# Design review: a nanobody against an Aeromonas leucine-rich repeat protein

Target, a leucine-rich repeat domain-containing protein from Aeromonas (possibly a single domain): MPSRSGVEIYSWDVKDITPLESISNLEYLGLQCEFTKAPDFSKLKKLKVLKLFWRPKAKTIFSCDELNLLNIVNYPSENLKELNRMSLLRRLQLTSRKIKSLSGIEELSSLSILDLADCPKLEDLSGIDKCQQIEIVEIENCKRVYDIAILSELKNLKKN

Starting nanobody: DVQLVESGGGLVQAGGSLRLSCAASGFSISRNDMYWGRQAPGKGREWVSGIYAGMDYTAYASSVKGRFTISRDNAKNTLYLQMNNLKPEDTALYYCAKQEFSDGRFSHYWGQGTQVTVSS

Modelled complex:
Amino acid sequence: MPSRSGVEIYSWDVKDITPLESISNLEYLGLQCEFTKAPDFSKLKKLKVLKLFWRPKAKTIFSCDELNLLNIVNYPSENLKELNRMSLLRRLQLTSRKIKSLSGIEELSSLSILDLADCPKLEDLSGIDKCQQIEIVEIENCKRVYDIAILSELKNLKKN
Amino acid sequence: DVQLVESGGGLVQAGGSLRLSCAASGFSISRNDMYWGRQAPGKGREWVSGIYAGMDYTAYASSVKGRFTISRDNAKNTLYLQMNNLKPEDTALYYCAKQEFSDGRFSHYWGQGTQVTVSS
Repeated sequence: MPSRSGVEIYSWDVKDITPLESISNLEYLGLQCEFTKAPDFSKLKKLKVLKLFWRPKAKTIFSCDELNLLNIVNYPSENLKELNRMSLLRRLQLTSRKIKSLSGIEELSSLSILDLADCPKLEDLSGIDKCQQIEIVEIENCKRVYDIAILSELKNLKKN
Repeated sequence: DVQLVESGGGLVQAGGSLRLSCAASGFSISRNDMYWGRQAPGKGREWVSGIYAGMDYTAYASSVKGRFTISRDNAKNTLYLQMNNLKPEDTALYYCAKQEFSDGRFSHYWGQGTQVTVSS
């Protein structure tokens, strides 16, 4: 059976992505569809890069503890504690109408790139100082975050 | 304006090698996720390989893993695909792509493509 290391599904008409479970060597997955049926993502043991538009059936992605890159549109939680198993995650990009704090970020011990966009309920960046390996922080359109002084505590932050 | 221009395609015998280039302008390849894709006659466009901004991570479709290598030269703003041990089934129009994310959507900007034909 042929296997692919990467798959992209960028179609709002696709509702059932359970066939992805047959791709055991899948390393990259890009999803922009309104699926209502999905496999258990944690069974994709080779998955390293995940980019998706959040859907309720995607919740098993939080058990994908070998991810290096997560880009998630409409992240569903009020903090980052759902990501606590992702100790190999190097790049996190998210938008979220629900996130209020970065609590849980301290578990992301490999995190190098943090990109936060359109997080209107995010109150501050408390906790980010626990991720001293961070090299790049991008914050865009996060209306409640106006005090960025804590970023000065990040020793590896690259100036732009 | 974003522009991607592929080159380096051609006719090659099975087992041979080619190096594809993708010259980018209007943006920096070092700050963007970049891909190669291909389209064989009568088939849809297939993702082939990706290289990710800010990481030393590359990914490959299983059909090309071990034979193809994606790389970039940031000073020349150019993406490459080294293709070794080519097979007739690798015959396709090869495109490079910039992945975009804006307005809550993922999209791709594709180049015009360069033809690779592998004879048996």

The site lies mostly across the target's strands, where Y10, Y28, V49, L69 and V73 sit among charged residues such as E8, K51, R91 and D115. The binder meets it with all three CDRs and some framework. Numbering is sequential along each chain, not an antibody scheme. All structures and binding effects here are computed, and none has been measured.

Each candidate is made from, and compared with, the incumbent, the best design so far.

## CDR2 and the middle of CDR3

With A59V in CDR2 and R105G in CDR3, predicted binding is much stronger. Alanine only grazes target Y28, while valine rests against target S5 and Y28. Position 105 makes little contact either way. Binder Y60 gains a backbone hydrogen bond to target G6, and binder F101 reaches target Q93 and D115. Closer seating may explain the gain, though neither swap is isolated. Both are carried forward.

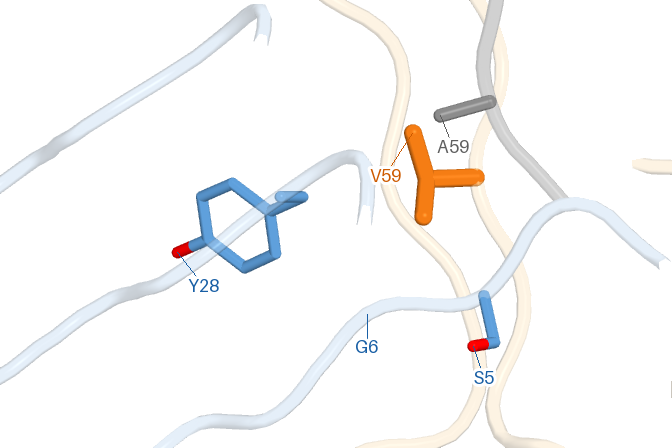
A59V beside target S5, G6 and Y28, with the old side chain gray, the new one orange and target residues blue. In every panel, a dashed line is a polar contact in that particular model; a bond that most other predictions lack is treated as absent in the text.

Y57F, in CDR2, is predicted to be advantageous. Removing the hydroxyl costs a hydrogen bond to target E27, but the ring keeps target K48 and V49 and now lies against R4 and E27 too. This patch seems to reward ring packing more than a hydroxyl that must shed water. F57 joins the incumbent.

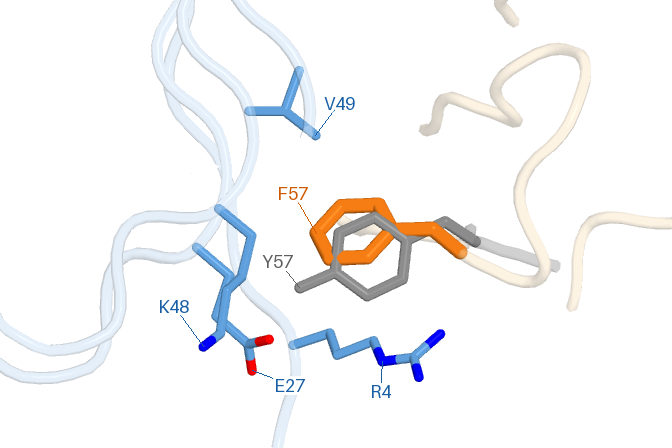
Y57F among target R4, E27, K48 and V49.

Combining V59A, D103S and G105R gives higher predicted affinity. In CDR3, serine gives up a salt bridge to target R97 but keeps the backbone hydrogen bond to target D118, without placing an acid beside it. Relief of that repulsion is a plausible cause, since the two reversions leave their own contacts unchanged. This candidate becomes the incumbent, differing from the start only by Y57F and D103S.

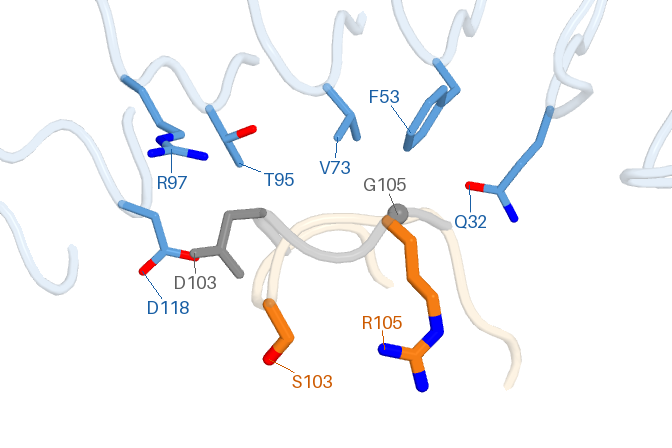
D103S and G105R with target Q32, F53, R97 and D118.

## CDR3 on the strands

The pair R105Q and F106T is predicted to be damaging. Binder F106 nestles among target Y10, Q32, K51, L52, N71 and V73, whereas threonine finds no lasting contact. Glutamine at 105 picks up target W12, which probably cannot make up for the missing ring. The incumbent stands.

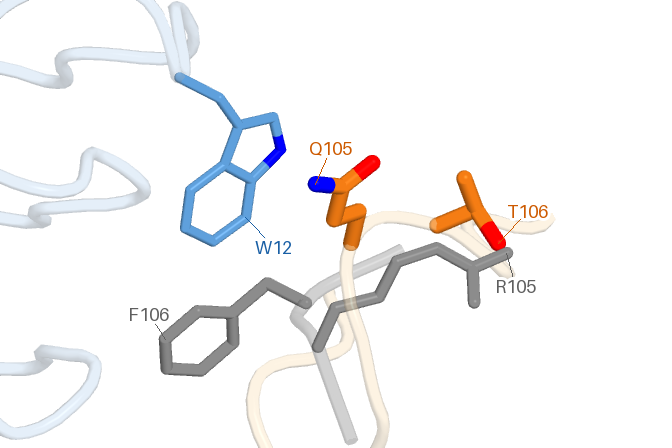
F106T and R105Q with target W12, the old binder overlaid on the new pose.

Predicted binding is much weaker with D56V, F101H and G104N. Position 56, in CDR2, loses its backbone hydrogen bond to target R4. Histidine only skims target Q93, L94, T95 and D115, where phenylalanine sits snugly, and position 104 stays peripheral. Either loss could contribute, and none of the swaps is kept.

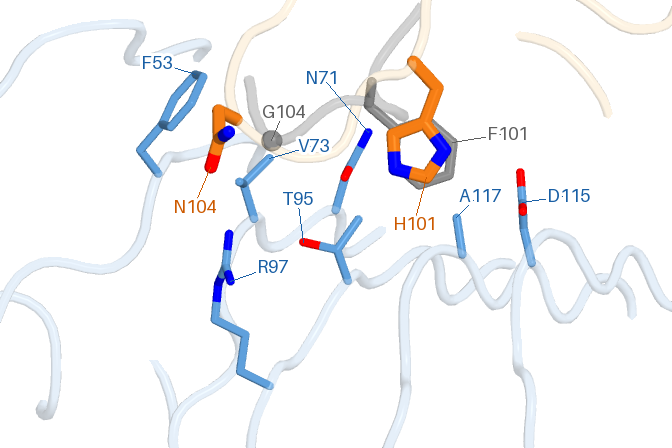
F101H and G104N near target F53, V73, T95 and D115.

## CDR2 and the target's basic residues

G54S, A59M and S102N together give much lower predicted affinity. In the incumbent, the G54 backbone hydrogen-bonds to target R90, A59 sits against target R4 and Y28, and S102 is scarcely engaged. The candidate cannot be placed reliably on the target, so crowding by the larger side chains is only a guess. It is set aside.

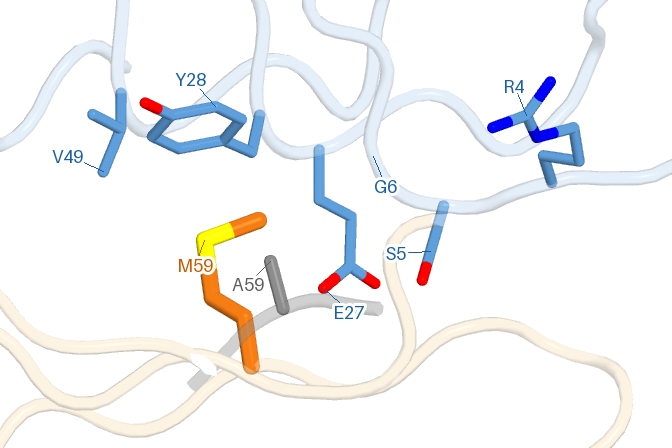
A59M with target R4, S5, G6 and Y28.

Y52K alone is predicted to be severely damaging. The tyrosine lies against target Y28 and K51. Lysine retains contact with target Y28 but brings a positive charge close to K51. Binder D33 also loses its salt bridge to that lysine, and binder Y35 its hydrogen bond to target Y28. Repulsion likely unsettles this polar network, and Y52 stays.

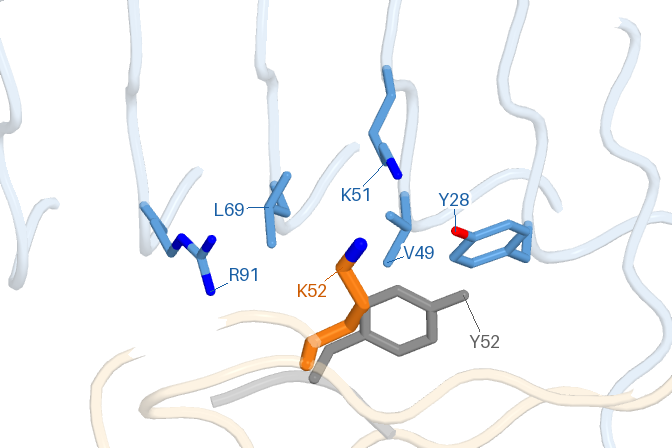
Y52K beside target Y28, K51, L69 and R91.

For M55Y, D56W and F101K, predicted binding is far weaker. Lysine at 101 trades packing for salt bridges to target D115 and E138. Tyrosine at 55 leaves target V49, L69 and R91, touching N68 and R90, while tryptophan at 56 meets target M1 and loses the backbone bond to R4. The CDR2 losses may outweigh the new charge pairs, but the effects cannot be separated. The incumbent holds.

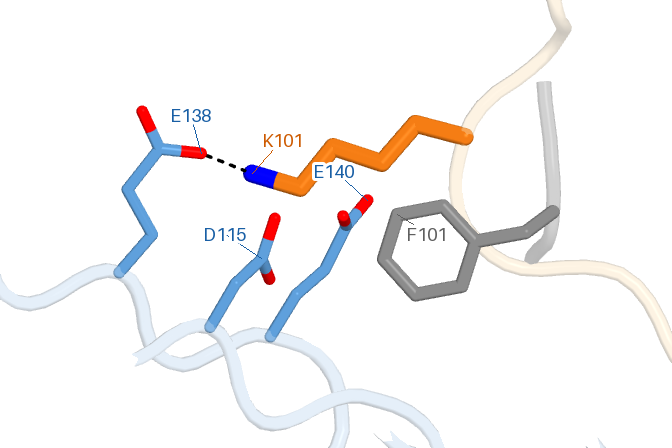
F101K with target D115, E138 and E140, the old binder overlaid on the new pose.

D56P with F57L leaves predicted affinity much lower. Proline touches target M1, and the backbone bond to target R4 disappears again. Leucine reaches only target R4, giving up the ring's contacts with E27, Y28, K48 and V49. Lost packing and a more constrained loop are both possible causes. Neither swap is retained.

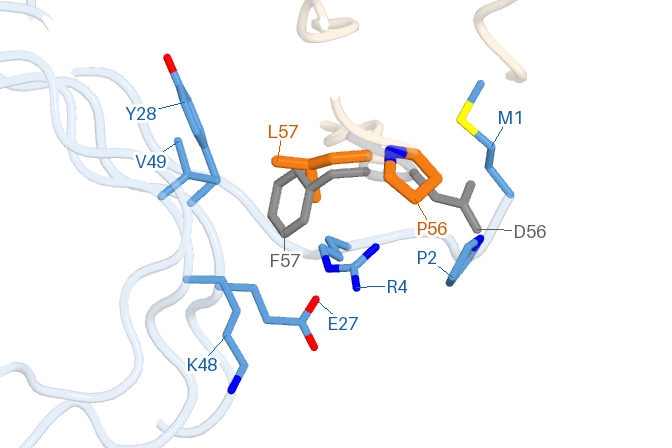
F57L and D56P with target M1, R4, E27, Y28 and V49.

## The acidic patches and their neighbours

The combination of M55I, F101R and H108R is predicted to be advantageous. Arginine at 101 forms salt bridges with target D115 and E140, and arginine at 108 adds one with target E8 while staying against Y10. Isoleucine keeps target L69 and adds R90. Binder Q99 loses its hydrogen bonds to target Y10 and K51, a cost the charge pairing plausibly offsets. No swap earns the credit alone, and all three enter the incumbent.

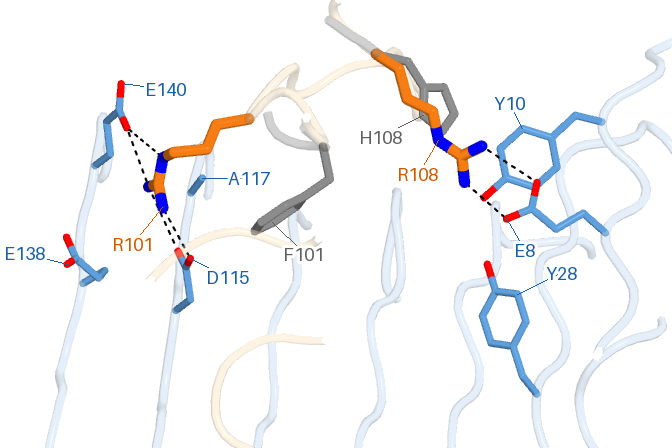
F101R and H108R with target E8, Y10, D115 and E140.

R31M, Y52V and R101Y are predicted to be tolerated, with essentially no change. Position 31, in CDR1, just brushes target I136 either way. Valine at 52 contacts target L69 in place of Y28 and K51. Tyrosine at 101 exchanges the salt bridges for packing against target V73 and T95 and a hydrogen bond to D118. Gains and losses may cancel, and the incumbent remains.

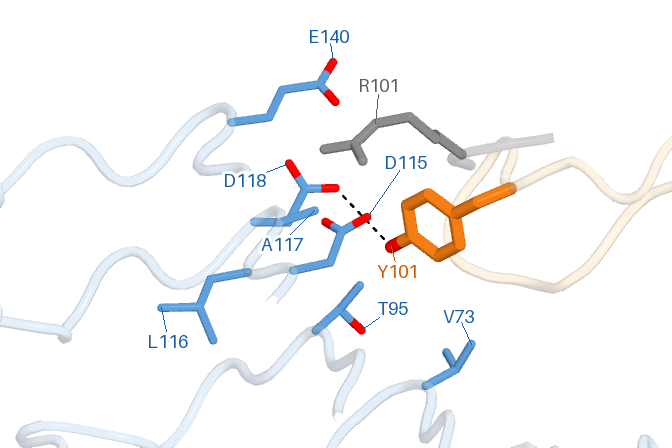
R101Y among target V73, T95, D115, D118 and E140.

## CDR2 along the target's loops

F57K makes predicted binding weaker. Lysine keeps target V49 and hydrogen-bonds to N68, but surrenders the rest of the ring's packing and puts a positive charge near target R4. Binder A59 loses touch with that arginine too. Both reduced packing and repulsion probably contribute, and F57 stays.

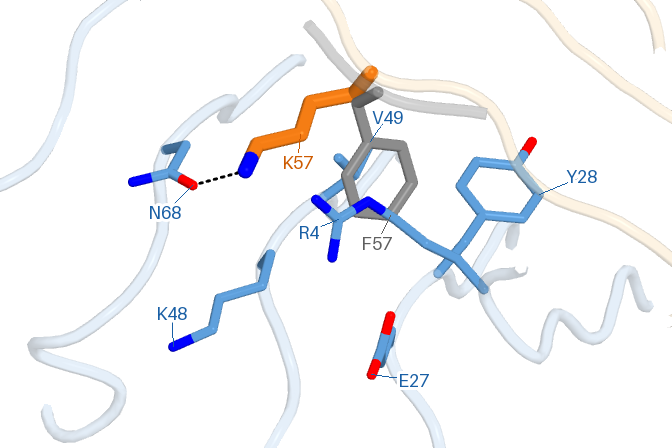
F57K with target R4, E27, Y28, V49 and N68.

Predicted affinity is lower with I55Y and T58E. Tyrosine moves from target L69 and R90 to V49 and N68, hydrogen-bonding to the latter. Glutamate turns a glancing contact with target R4 into a salt bridge. These gains do not explain the decline, although both candidates with Y55 lose its contact with target L69. The incumbent is unchanged.

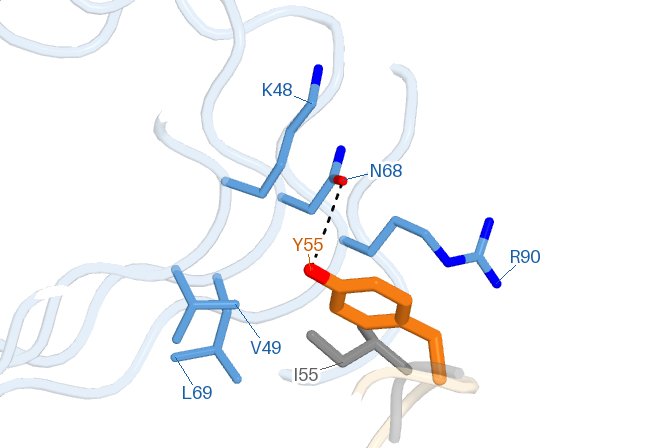
I55Y beside target V49, N68, L69 and R90.

Together, F57Y, T58Q and R105Y are predicted to be damaging. Tyrosine at 57 regains hydrogen bonding to target E27 but leaves Y28. Position 58 remains marginal, and tyrosine at 105 covers target W12 and F53 as arginine does. The result agrees with the earlier preference for F57, without isolating it. None is carried forward.

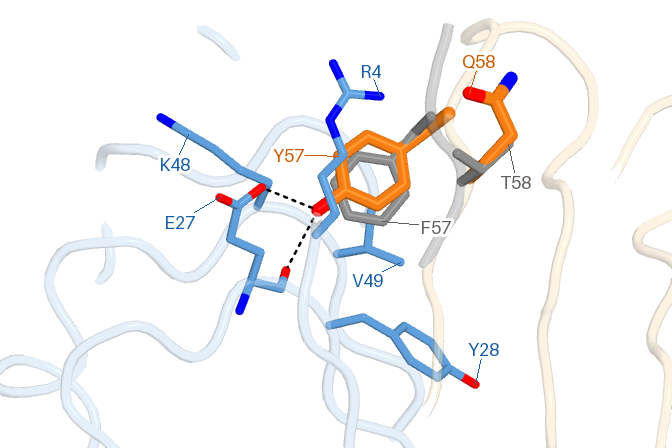
F57Y and T58Q with target R4, E27, Y28, K48 and V49.

## The surface around target Y10 and Q32

With F106D and R108Q, predicted binding is much weaker. Aspartate holds none of the ring's contacts, and a small charged group is probably ill suited to replace that nonpolar bulk. Glutamine loses the salt bridge to target E8 and only brushes Y10. Both losses may matter, and the incumbent stands.

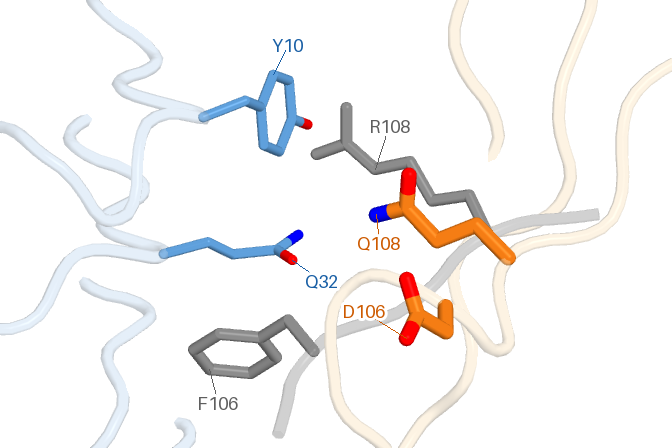
F106D and R108Q with target Y10 and Q32, the old binder overlaid on the new pose.

G54E, G104L and F106M give far lower predicted affinity. Methionine preserves the backbone bond to target Q32 and much of the packing, but misses target Y10, F53 and N71. Binder R105 also comes away from target W12 and F53. Glutamate at 54 reaches target I113, while leucine at 104 adds little. Losing the ring, or the flexibility of either glycine, could be responsible. These swaps are dropped.

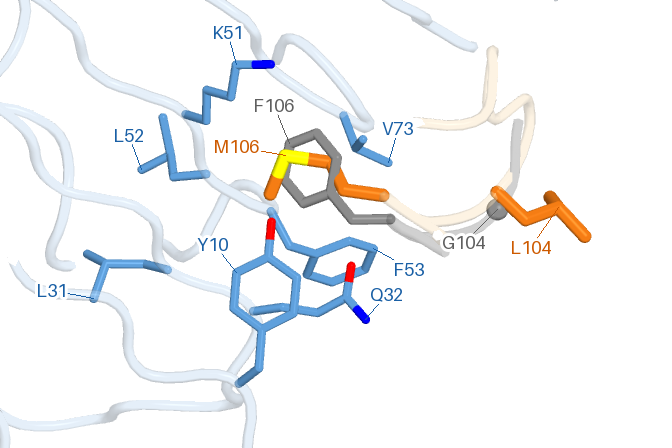
F106M and G104L with target Y10, Q32, K51, F53 and V73.

## The whole interface

The best design carries M55I, Y57F, F101R, D103S and H108R, and its predicted binding is much stronger than the start's.

Its sequence: DVQLVESGGGLVQAGGSLRLSCAASGFSISRNDMYWGRQAPGKGREWVSGIYAGIDFTAYASSVKGRFTISRDNAKNTLYLQMNNLKPEDTALYYCAKQERSSGRFSRYWGQGTQVTVSS

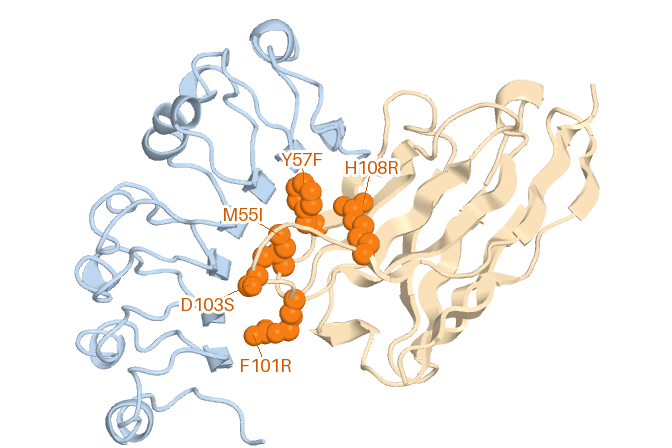
The final complex, with the target pale blue, the binder pale orange and side chains that differ from the start as orange spheres.

The predictions favor phenylalanine at two binder positions: 106, among target Y10, Q32, K51, F53 and V73, and 57, across target R4, E27, Y28, K48 and V49. Single swaps support F57 over tyrosine and lysine. Every replacement of F106 fares worse, though always alongside other swaps.

Around these rings, they favor matched charges: binder D33 against target K51 and R91, binder R108 against target E8, and neutral binder S103 beside target D118. Position 101 suits arginine facing target D115 and E140, though tyrosine is tolerated in combination. Uncharged residues appear to suit 52, and an aliphatic side chain reaching target L69 suits 55.

The predictions argue against lysine at 52 or 57, near the target's own positive charges. Less certainly, they disfavor tyrosine at 55 and replacing binder G54, D56 or G104, all seen only in combinations. A new salt bridge or hydrogen bond does not ensure higher predicted affinity, particularly when existing packing is lost.